# Substitutions in a minibinder against a Pseudomonas nucleotidyltransferase domain protein

The target is a polymerase beta nucleotidyltransferase domain-containing protein from Pseudomonas.

Target sequence: MKKLDITIIKNAQRETAKLEFDRATSTLSIAFADGTQKTYSDIDIYVCFGLLRRDFNEVTFLCKGSKVNVYPSAMASQMSSGLVAYEVTMGEPDAKLVRIFDYEENNLTNDINEQIVYRNKWAESLQSH

Starting binder sequence: SERENAEFAKRLQPIVRRLKKSLGLDEVRAIAYAIIQRRLGGSPQLVREAEANLEVFLGDVFQ

The predicted pose of the binder on its target:
């Protein structure tokens, strides 16, 4: 079980939320300052974070894993539970590796489907016509 | 392929756990890195990815 704090924007205010996760069971829990708690289990922690962001769609999660252009590979899903992911740039075959709970302010989404669409579009941008 | 790389990662995990029974973190890391290089060495990007994900996994195993 790993514990860490992340920064969120809730009701136009920055505050700290507490994450707990277990890679072996693919389980992610969040505790908000107001005492609200939620727990998710799925194929990896990255997908759990997607479910979390969907449920709290009015909250901005200031994490690299929330960036539209960040998504884990199948190897990363298997080995790190998606905690390590690629940050992609359209037309660029090489991509930067990031930790999904590292701080980020820009280019965020609460919709994991948007991230999937972006990754597929990136893959298409590398193909010859 | 993505699928083949995920299968490699799946097979590497029990090897690391078995090595941990008799070796320390530095020795297990060196052996696992050698396995990664042998399997994925044709792609420097895949080697970097596998090593980064291995470090997360090693942190769980040796905590």
């Amino acid at each position: 079980m790993k514990k860490l704090d992340i920064t969120i924007i809730k009701n136009a205010q920055r505050e700290t939320a507490k994450l707990e996760f277990d890679r072996a069971t693919s389980t992610l829990s969040i505790a908000f300052a107001d005492g609200t708690q939620k727990t998710y289990s799925d194929i990896d922690i990255y997908v759990c974070f997607g479910l979390l962001r969907r449920d709290f769609n009015e909250v901005t999660f200031l994490c690299k894993g929330s960036k539209v252009n960040v998504y884990p590979s199948a190897m990363a899903s298997q080995m790190s539970s998606g905690l390590v992911a690629y940050e992609v740039t359209m037309g660029e075959p090489d991509a930067k590796l990031v930790r999904i709970f590292d701080y980020e302010e820009n280019n965020l989404t609460n919709d994991i489907n948007e991230q999937i669409v972006y990754r597929n579009k990136w893959a298409e941008s590398l193909q010859s016509h | 392929s993505e699928r083949e790389n995920a299968e490699f990662a799946k097979r590497l995990q029990p090897i690391v756990r078995r090595l941990k029974k008799s070796l320390g973190l530095d020795e297990v890391r060196a052996i696992a890195y050698a396995i990664i290089q042998r399997r994925l060495g044709g792609s420097p990007q895949l080697v970097r990815e596998a090593e980064a994900n291995l470090e997360v996994f090693l942190g769980d195993v040796f905590q």

All structures and outcomes here are computed predictions, and none has been confirmed by experiment.

## Helix 3 and its neighbours

The thing to know about S43N/E49D is that it is predicted to weaken the interaction greatly. In the starting binder, E49 on helix 3 hydrogen bonds to target S73 and Y86 and lies against M75 and L97, while the loop residue S43 makes no lasting contact. The mutant cannot be placed reliably on the target, so contacts do not tell us which substitution is responsible. The starting design stays.

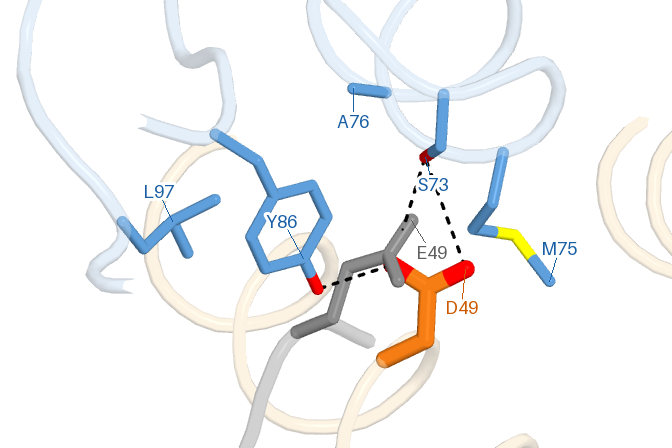
Binder E49D near target S73, M75, Y86 and L97, with the old side chain gray, the new one orange and target residues blue. Only one of the repeated predictions is pictured each time, with dashes for its possible hydrogen bonds; only those that persist from model to model count as bonds in the text.

On this prediction, S22R would make binding about the same. Neither serine nor arginine at this helix 1 position engages the target, so the added charge seems to have no partner. It is not kept.

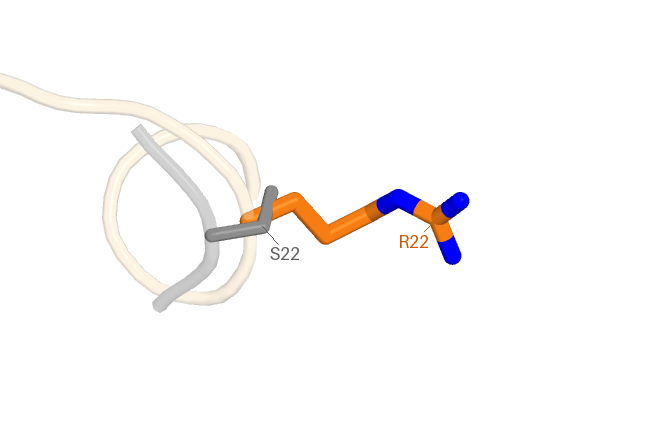
Binder S22R, with no target residue close enough to be drawn.

Judged against the starting design, A6L/A50R confers diminished predicted binding and is dropped. Both alanines face the target, A6 against its A74 and A50 against its M75. Spaces that suit a methyl group may be too tight for leucine or arginine, but the mutant has no dependable binding geometry in which to check that.

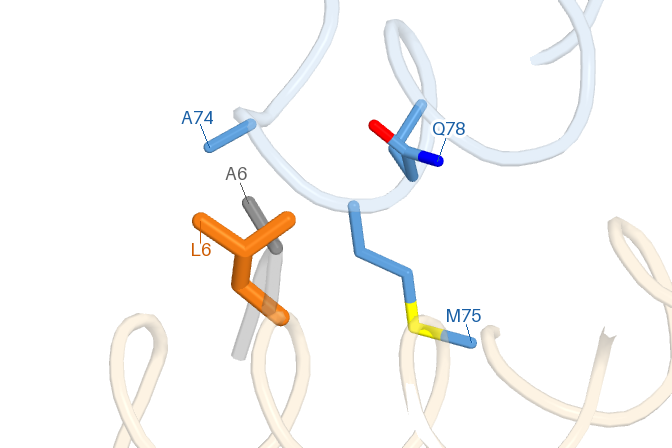
Binder A6L beside target A74, M75 and Q78.

N53L/L54D is predicted to be strongly affinity-reducing and is also dropped. Binder N53 sits among target A76, M79 and V84 and hydrogen bonds to S80, while binder L54 only grazes target M79. Leucine cannot make that side-chain bond, and aspartate puts a charge where a hydrophobic residue may support the binder's fold. Either could be why the mutant finds no clear position on the target.

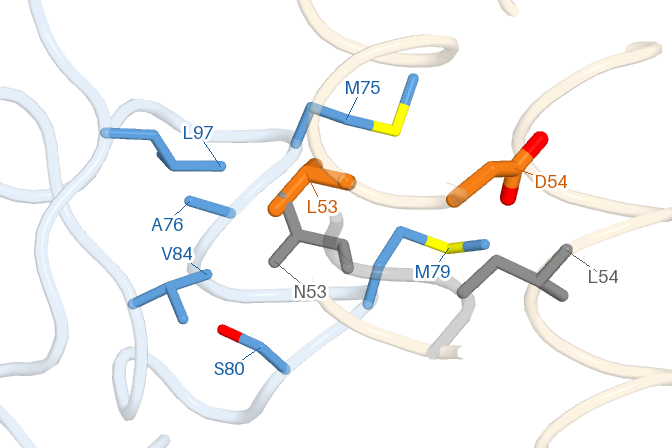
Binder N53L/L54D with target M75, A76, M79, S80 and V84.

## The Y86 patch and helix 1

With Q45M/G59A in place, predicted binding is stronger than for the starting design, and this becomes the best design so far. Binder Q45 rests on target Y86 and hydrogen bonds to the backbone of A95; methionine gives up the bond but stays on the ring. Binder A59 just brushes target K2, where glycine had no steady contact. Elsewhere, binder L40 eases off target M75 and binder D60 comes near the like charge of target D22.

Methionine suits an aromatic neighbour and alanine favors a helix more than glycine does, so either substitution could supply the gain.

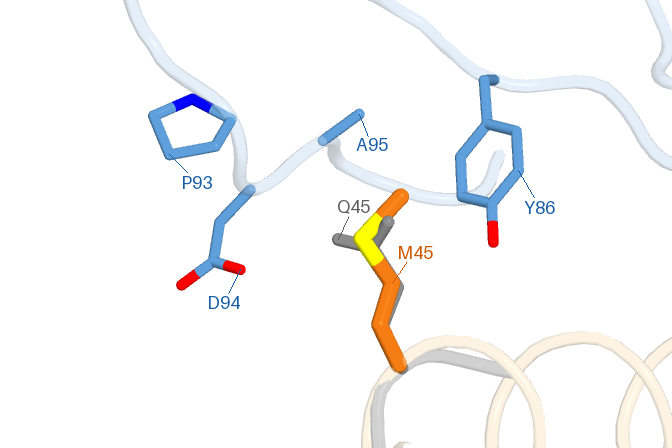
Binder Q45M beside target Y86, P93, D94 and A95.

The P14A mutant is predicted to bind better than the best design so far, and it is carried forward. Neither residue contacts the target, but proline lacks the backbone NH that a helix needs, so alanine probably makes helix 1 more regular. Consistent with that, the adjacent Q13 now settles against target Q78 and M79. Binder V56 gains contact with target R23 as binder F57 loses it, and like charges separate: binder R17 from target R23, and binder D60 from target D22.

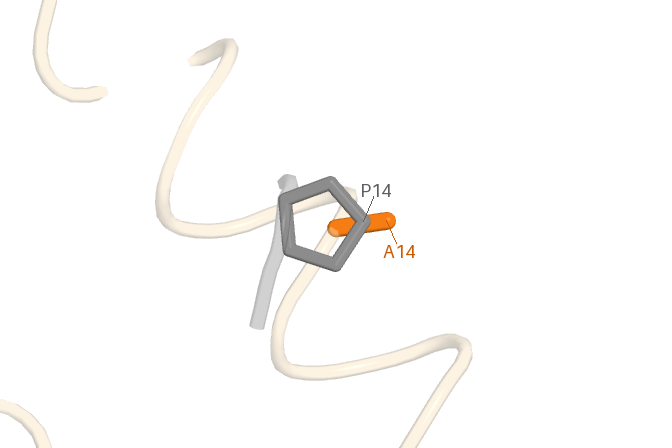
Binder P14A, with no target residue near enough to show.

What matters about E49L is that it greatly weakens the modelled interaction, so E49 stays. Leucine still lies against target M75, Y86 and L97, and binder M45 even gains contact with target A95. What disappears is the hydrogen bonding to target S73 and Y86. This suggests that those hydroxyl groups need a polar partner, and that hydrophobic contact is a poor replacement.

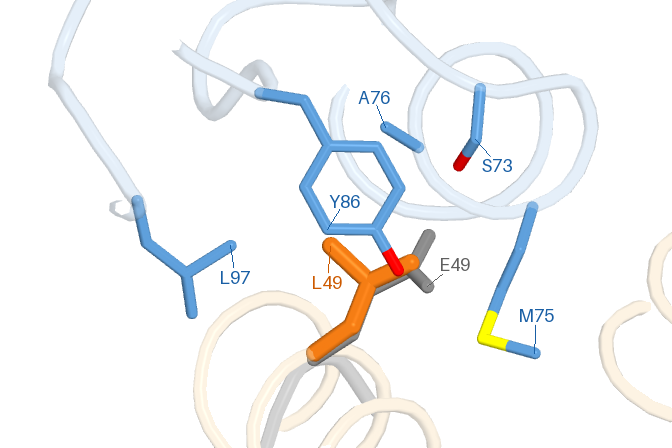
Binder E49L among target S73, M75, Y86 and L97.

E49A/D60T would, on this prediction, make binding weaker, and it is not kept. Alanine still touches target Y86 and L97 but loses M75 and the hydrogen bonds. At binder position 60, a salt bridge to target R23 becomes a hydrogen bond. Binder N5 and V56 also lose their contacts with target M75 and R23, respectively, and binder M45 shifts from target Y86 toward A95. The loss of either carboxylate could contribute.

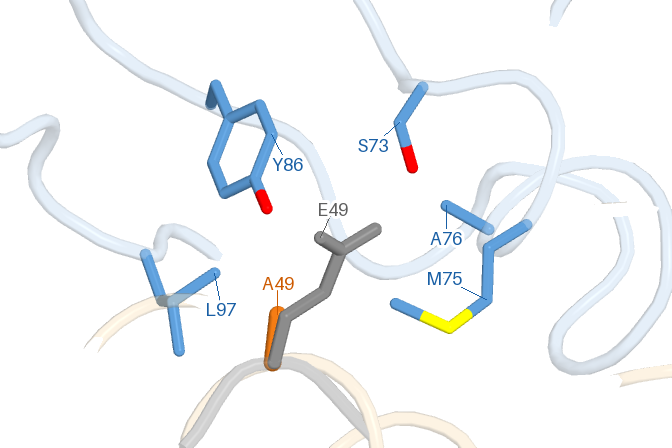
Binder E49A with target S73, M75, Y86 and L97.

Against the best design so far, K10E/S43N confers diminished predicted binding and is discarded. Binder position 10 touches target Q78 as either lysine or glutamate, and position 43 stays clear of the target, so the contacts do not explain the result. S43N has now appeared in two weaker mutants, though never alone.

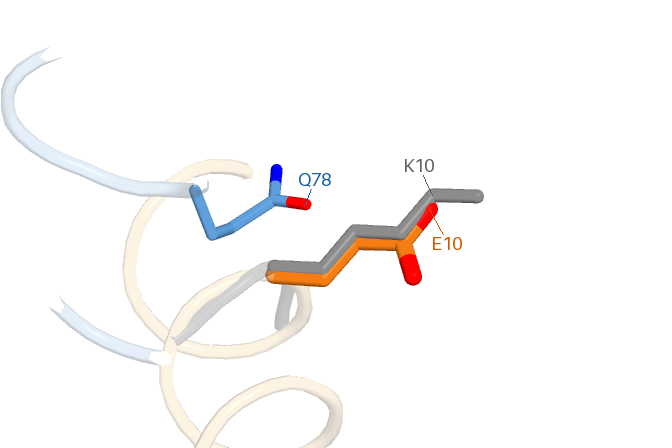
Binder K10E next to target Q78.

The prediction for M45Q/E49A is reduced affinity, so neither substitution is kept. Glutamine at binder position 45 holds on to target D94 but loses Y86. Alanine at 49 again forfeits the hydrogen bonds to target S73 and Y86, and both it and binder N5 lose target M75. That fits a need for a hydrogen bond acceptor at 49, although removing methionine may add to the cost.

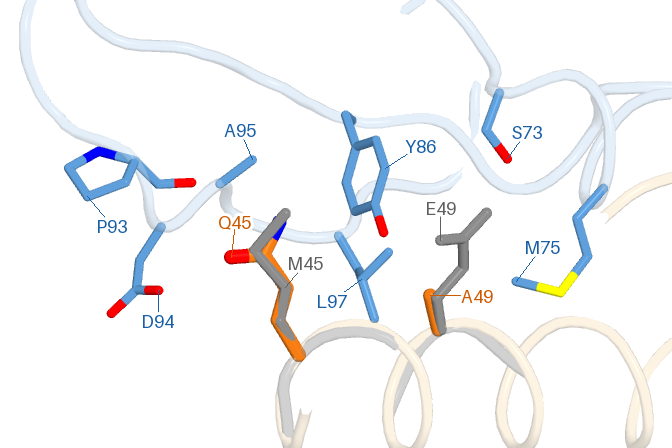
Binder M45Q/E49A with target S73, M75, Y86, D94 and L97.

## Around target M79, S80 and R23

With L54P in place, binding is predicted to be far weaker than for the best design so far, which keeps its leucine. L54 lies against target M79 in that design, whereas the mutant yields no trustworthy complex. A proline here probably distorts helix 3, which also presents E49, N53 and V56 to the target.

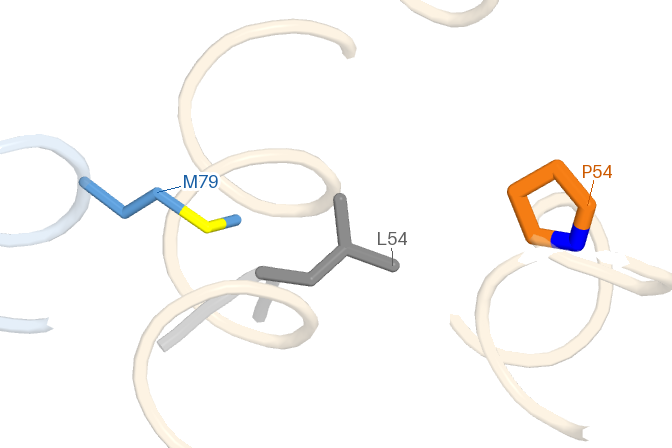
Binder L54P laid onto the earlier design's pose, beside target M79.

The E49Y/V56Q mutant is computed to bind far worse and is set aside. It replaces the glutamate that bonds to target S73 and Y86 with a bulky ring, and the valine against target R23 and S80 with a longer, polar side chain. Crowding at binder position 49 is plausible, but the mutant's placement is too uncertain to separate the effects.

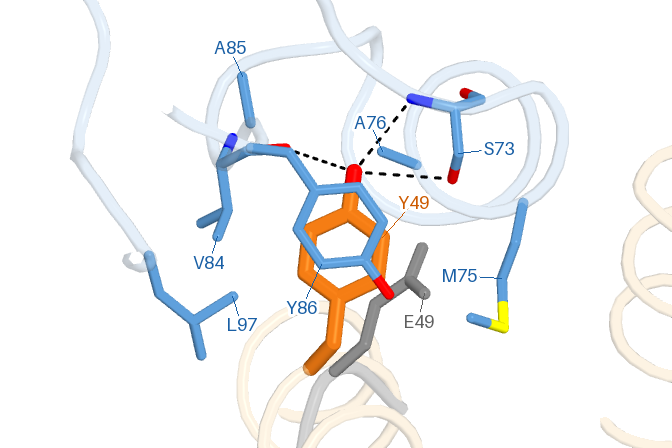
Binder E49Y amid target S73, M75, V84, Y86 and L97.

The main point about L12Y/V56L is that it sharply weakens the predicted interaction, so it is dropped. Tyrosine makes fuller contact with target M79 than L12 did, and L56 keeps target R23 and S80 while adding a backbone hydrogen bond to R23. Binder E2 gains a salt bridge to target R119 and binder E49 a bond to the backbone of target A76, while binder N53 loses target V84. These mostly favorable-looking changes do not explain the drop.

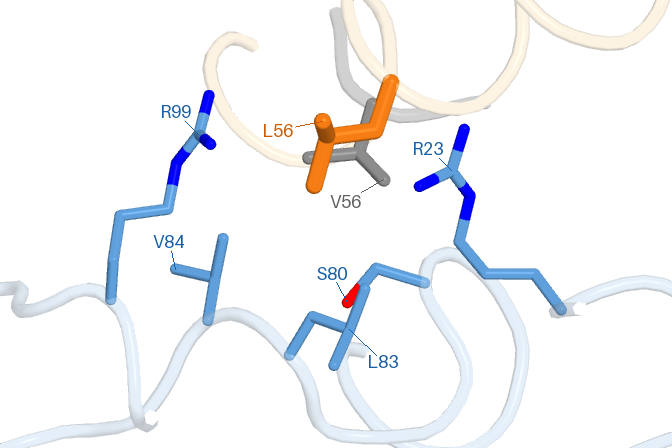
Binder V56L near target R23, S80, L83, V84 and R99.

On this prediction, N53I/Q63R would leave binding about the same, and it is not adopted. Isoleucine loses the hydrogen bond to target S80 but nestles among M75, A76, M79, S80 and V84. Binder L12 and F57 close in on target M79, and binder L40 on target M75. At the binder's end, arginine loses the bond Q63 made to target K2. Added hydrophobic contact may offset the lost bonds, which also casts some suspicion on L54D in the earlier N53L/L54D mutant.

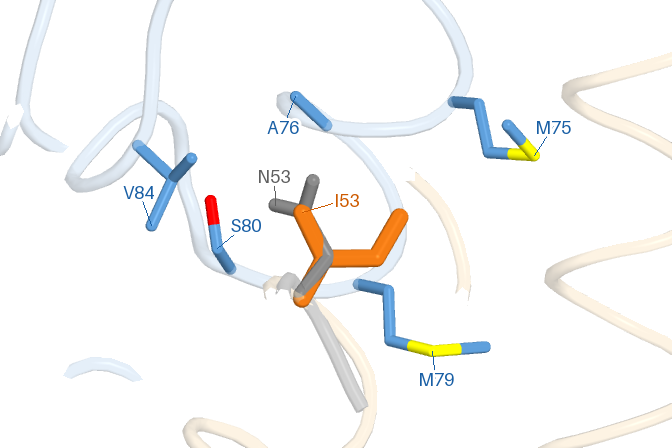
Binder N53I among target M75, A76, M79, S80 and V84.

Compared with the best design so far, L46Y/F57R confers greatly diminished predicted binding and is rejected. Binder position 46 trades a glancing contact with target M75 for one with Y86, and position 57 only skims target M79 either way. The clear losses are on helix 1, where E2 no longer rests on target A74 and Q13 loses side-chain bonding and contact with target Q78. Perhaps the original hydrophobic residues help hold the binder's helices in register.

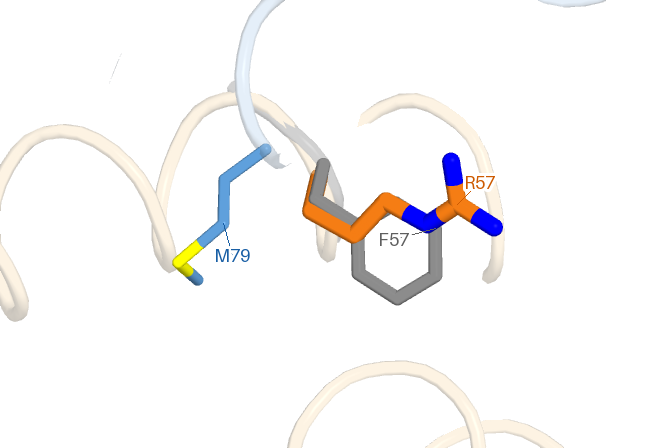
Binder F57R beside target M79.

## Around target M75 and Q78

A9N comes out as strongly affinity-reducing in the prediction, so alanine stays. Binder A9 fits against target Q78 and M79, and with asparagine no well-defined complex emerges. The likely reason is that helix 1 approaches too closely here to admit a larger, polar side chain.

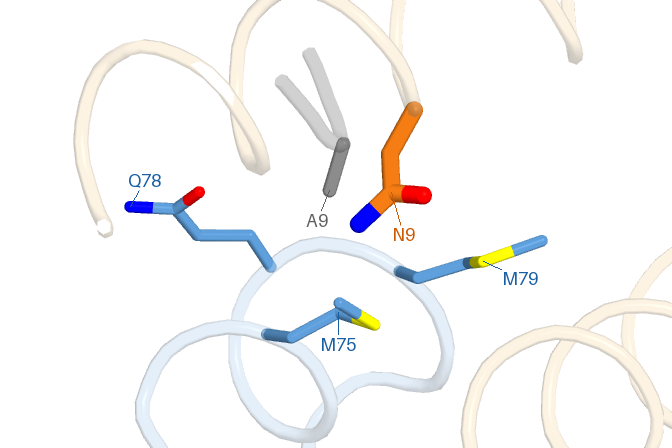
Binder A9N with target M75, Q78 and M79.

With L40W/E49D in place, modelled binding is stronger than for the best design so far, and both substitutions are carried forward. L40 on binder helix 2 hardly reaches target M75, whereas tryptophan lies against it. Aspartate loses target L97 but preserves the M75 contact and the hydrogen bonds to S73 and Y86. Binder M45 also gains target A95.

A broad aromatic ring is a good partner for methionine, but neither substitution is tested alone. E49D was also part of the much weaker first mutant, so the shorter acid has to be judged together with the residues around it.

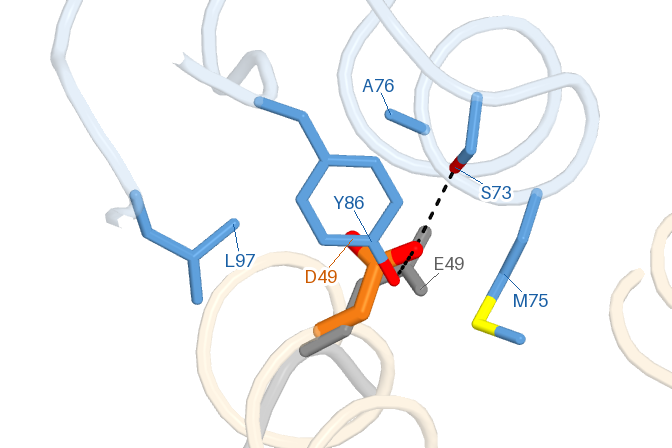
Binder E49D with target S73, M75, A76, Y86 and L97.

The Q13K mutant is predicted to bind worse than this new best design, and glutamine is retained. Like glutamine, lysine hydrogen bonds to the backbone and side chain of target Q78 and touches M79. Binder A9 loses its contact with target Q78, while binder Q63 gains a bond to target K2. The longer, charged side chain may nudge helix 1, though the contacts give only that hint.

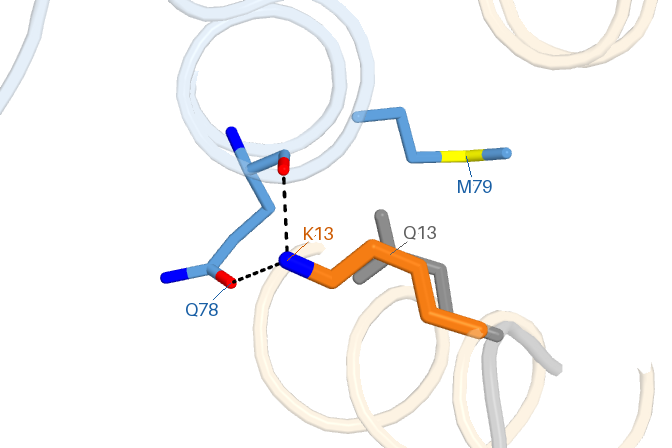
Binder Q13K beside target Q78 and M79.

## The whole interface

The best design overall carries P14A/L40W/Q45M/E49D/G59A and is predicted to bind far better than the starting design.

Final binder sequence: SERENAEFAKRLQAIVRRLKKSLGLDEVRAIAYAIIQRRWGGSPMLVRDAEANLEVFLADVFQ

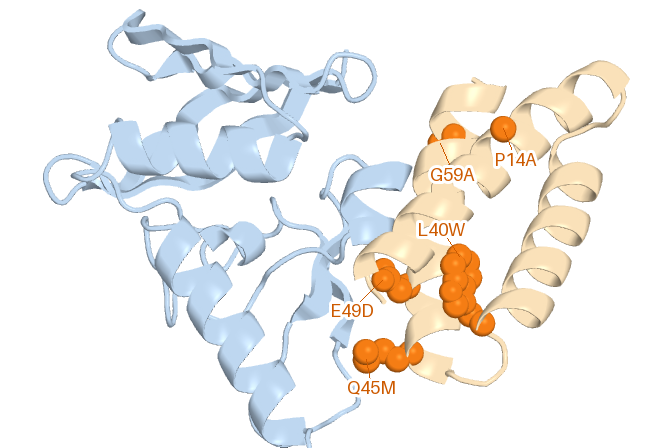
The final complex, with the target pale blue, the binder pale orange and side chains that differ from the start as orange spheres.

The predictions favor a binder that covers target M75 and M79 while satisfying the polar groups around them. The clearest preference is for a carboxylate at binder position 49, bonded to target S73 and Y86: glutamate, or aspartate alongside W40. Nearby, the favored design puts tryptophan at 40 against target M75 and methionine at 45 against target Y86, though each arrived with another substitution. Binder position 53 appears to accept asparagine or isoleucine, and V56 and an acidic D60 meet target R23.

On binder helix 1, the predictions favor a small alanine at 9, glutamine over lysine at 13 for bonding to target Q78, and alanine over proline at 14. Paired substitutions suggest, less firmly, keeping positions 6 and 50 small and retaining L46 and F57. The things to avoid are proline within these helices, replacing the hydrophobic L54, extra bulk where the binder already lies close to the target, and trading the acid at 49 for hydrophobic contact.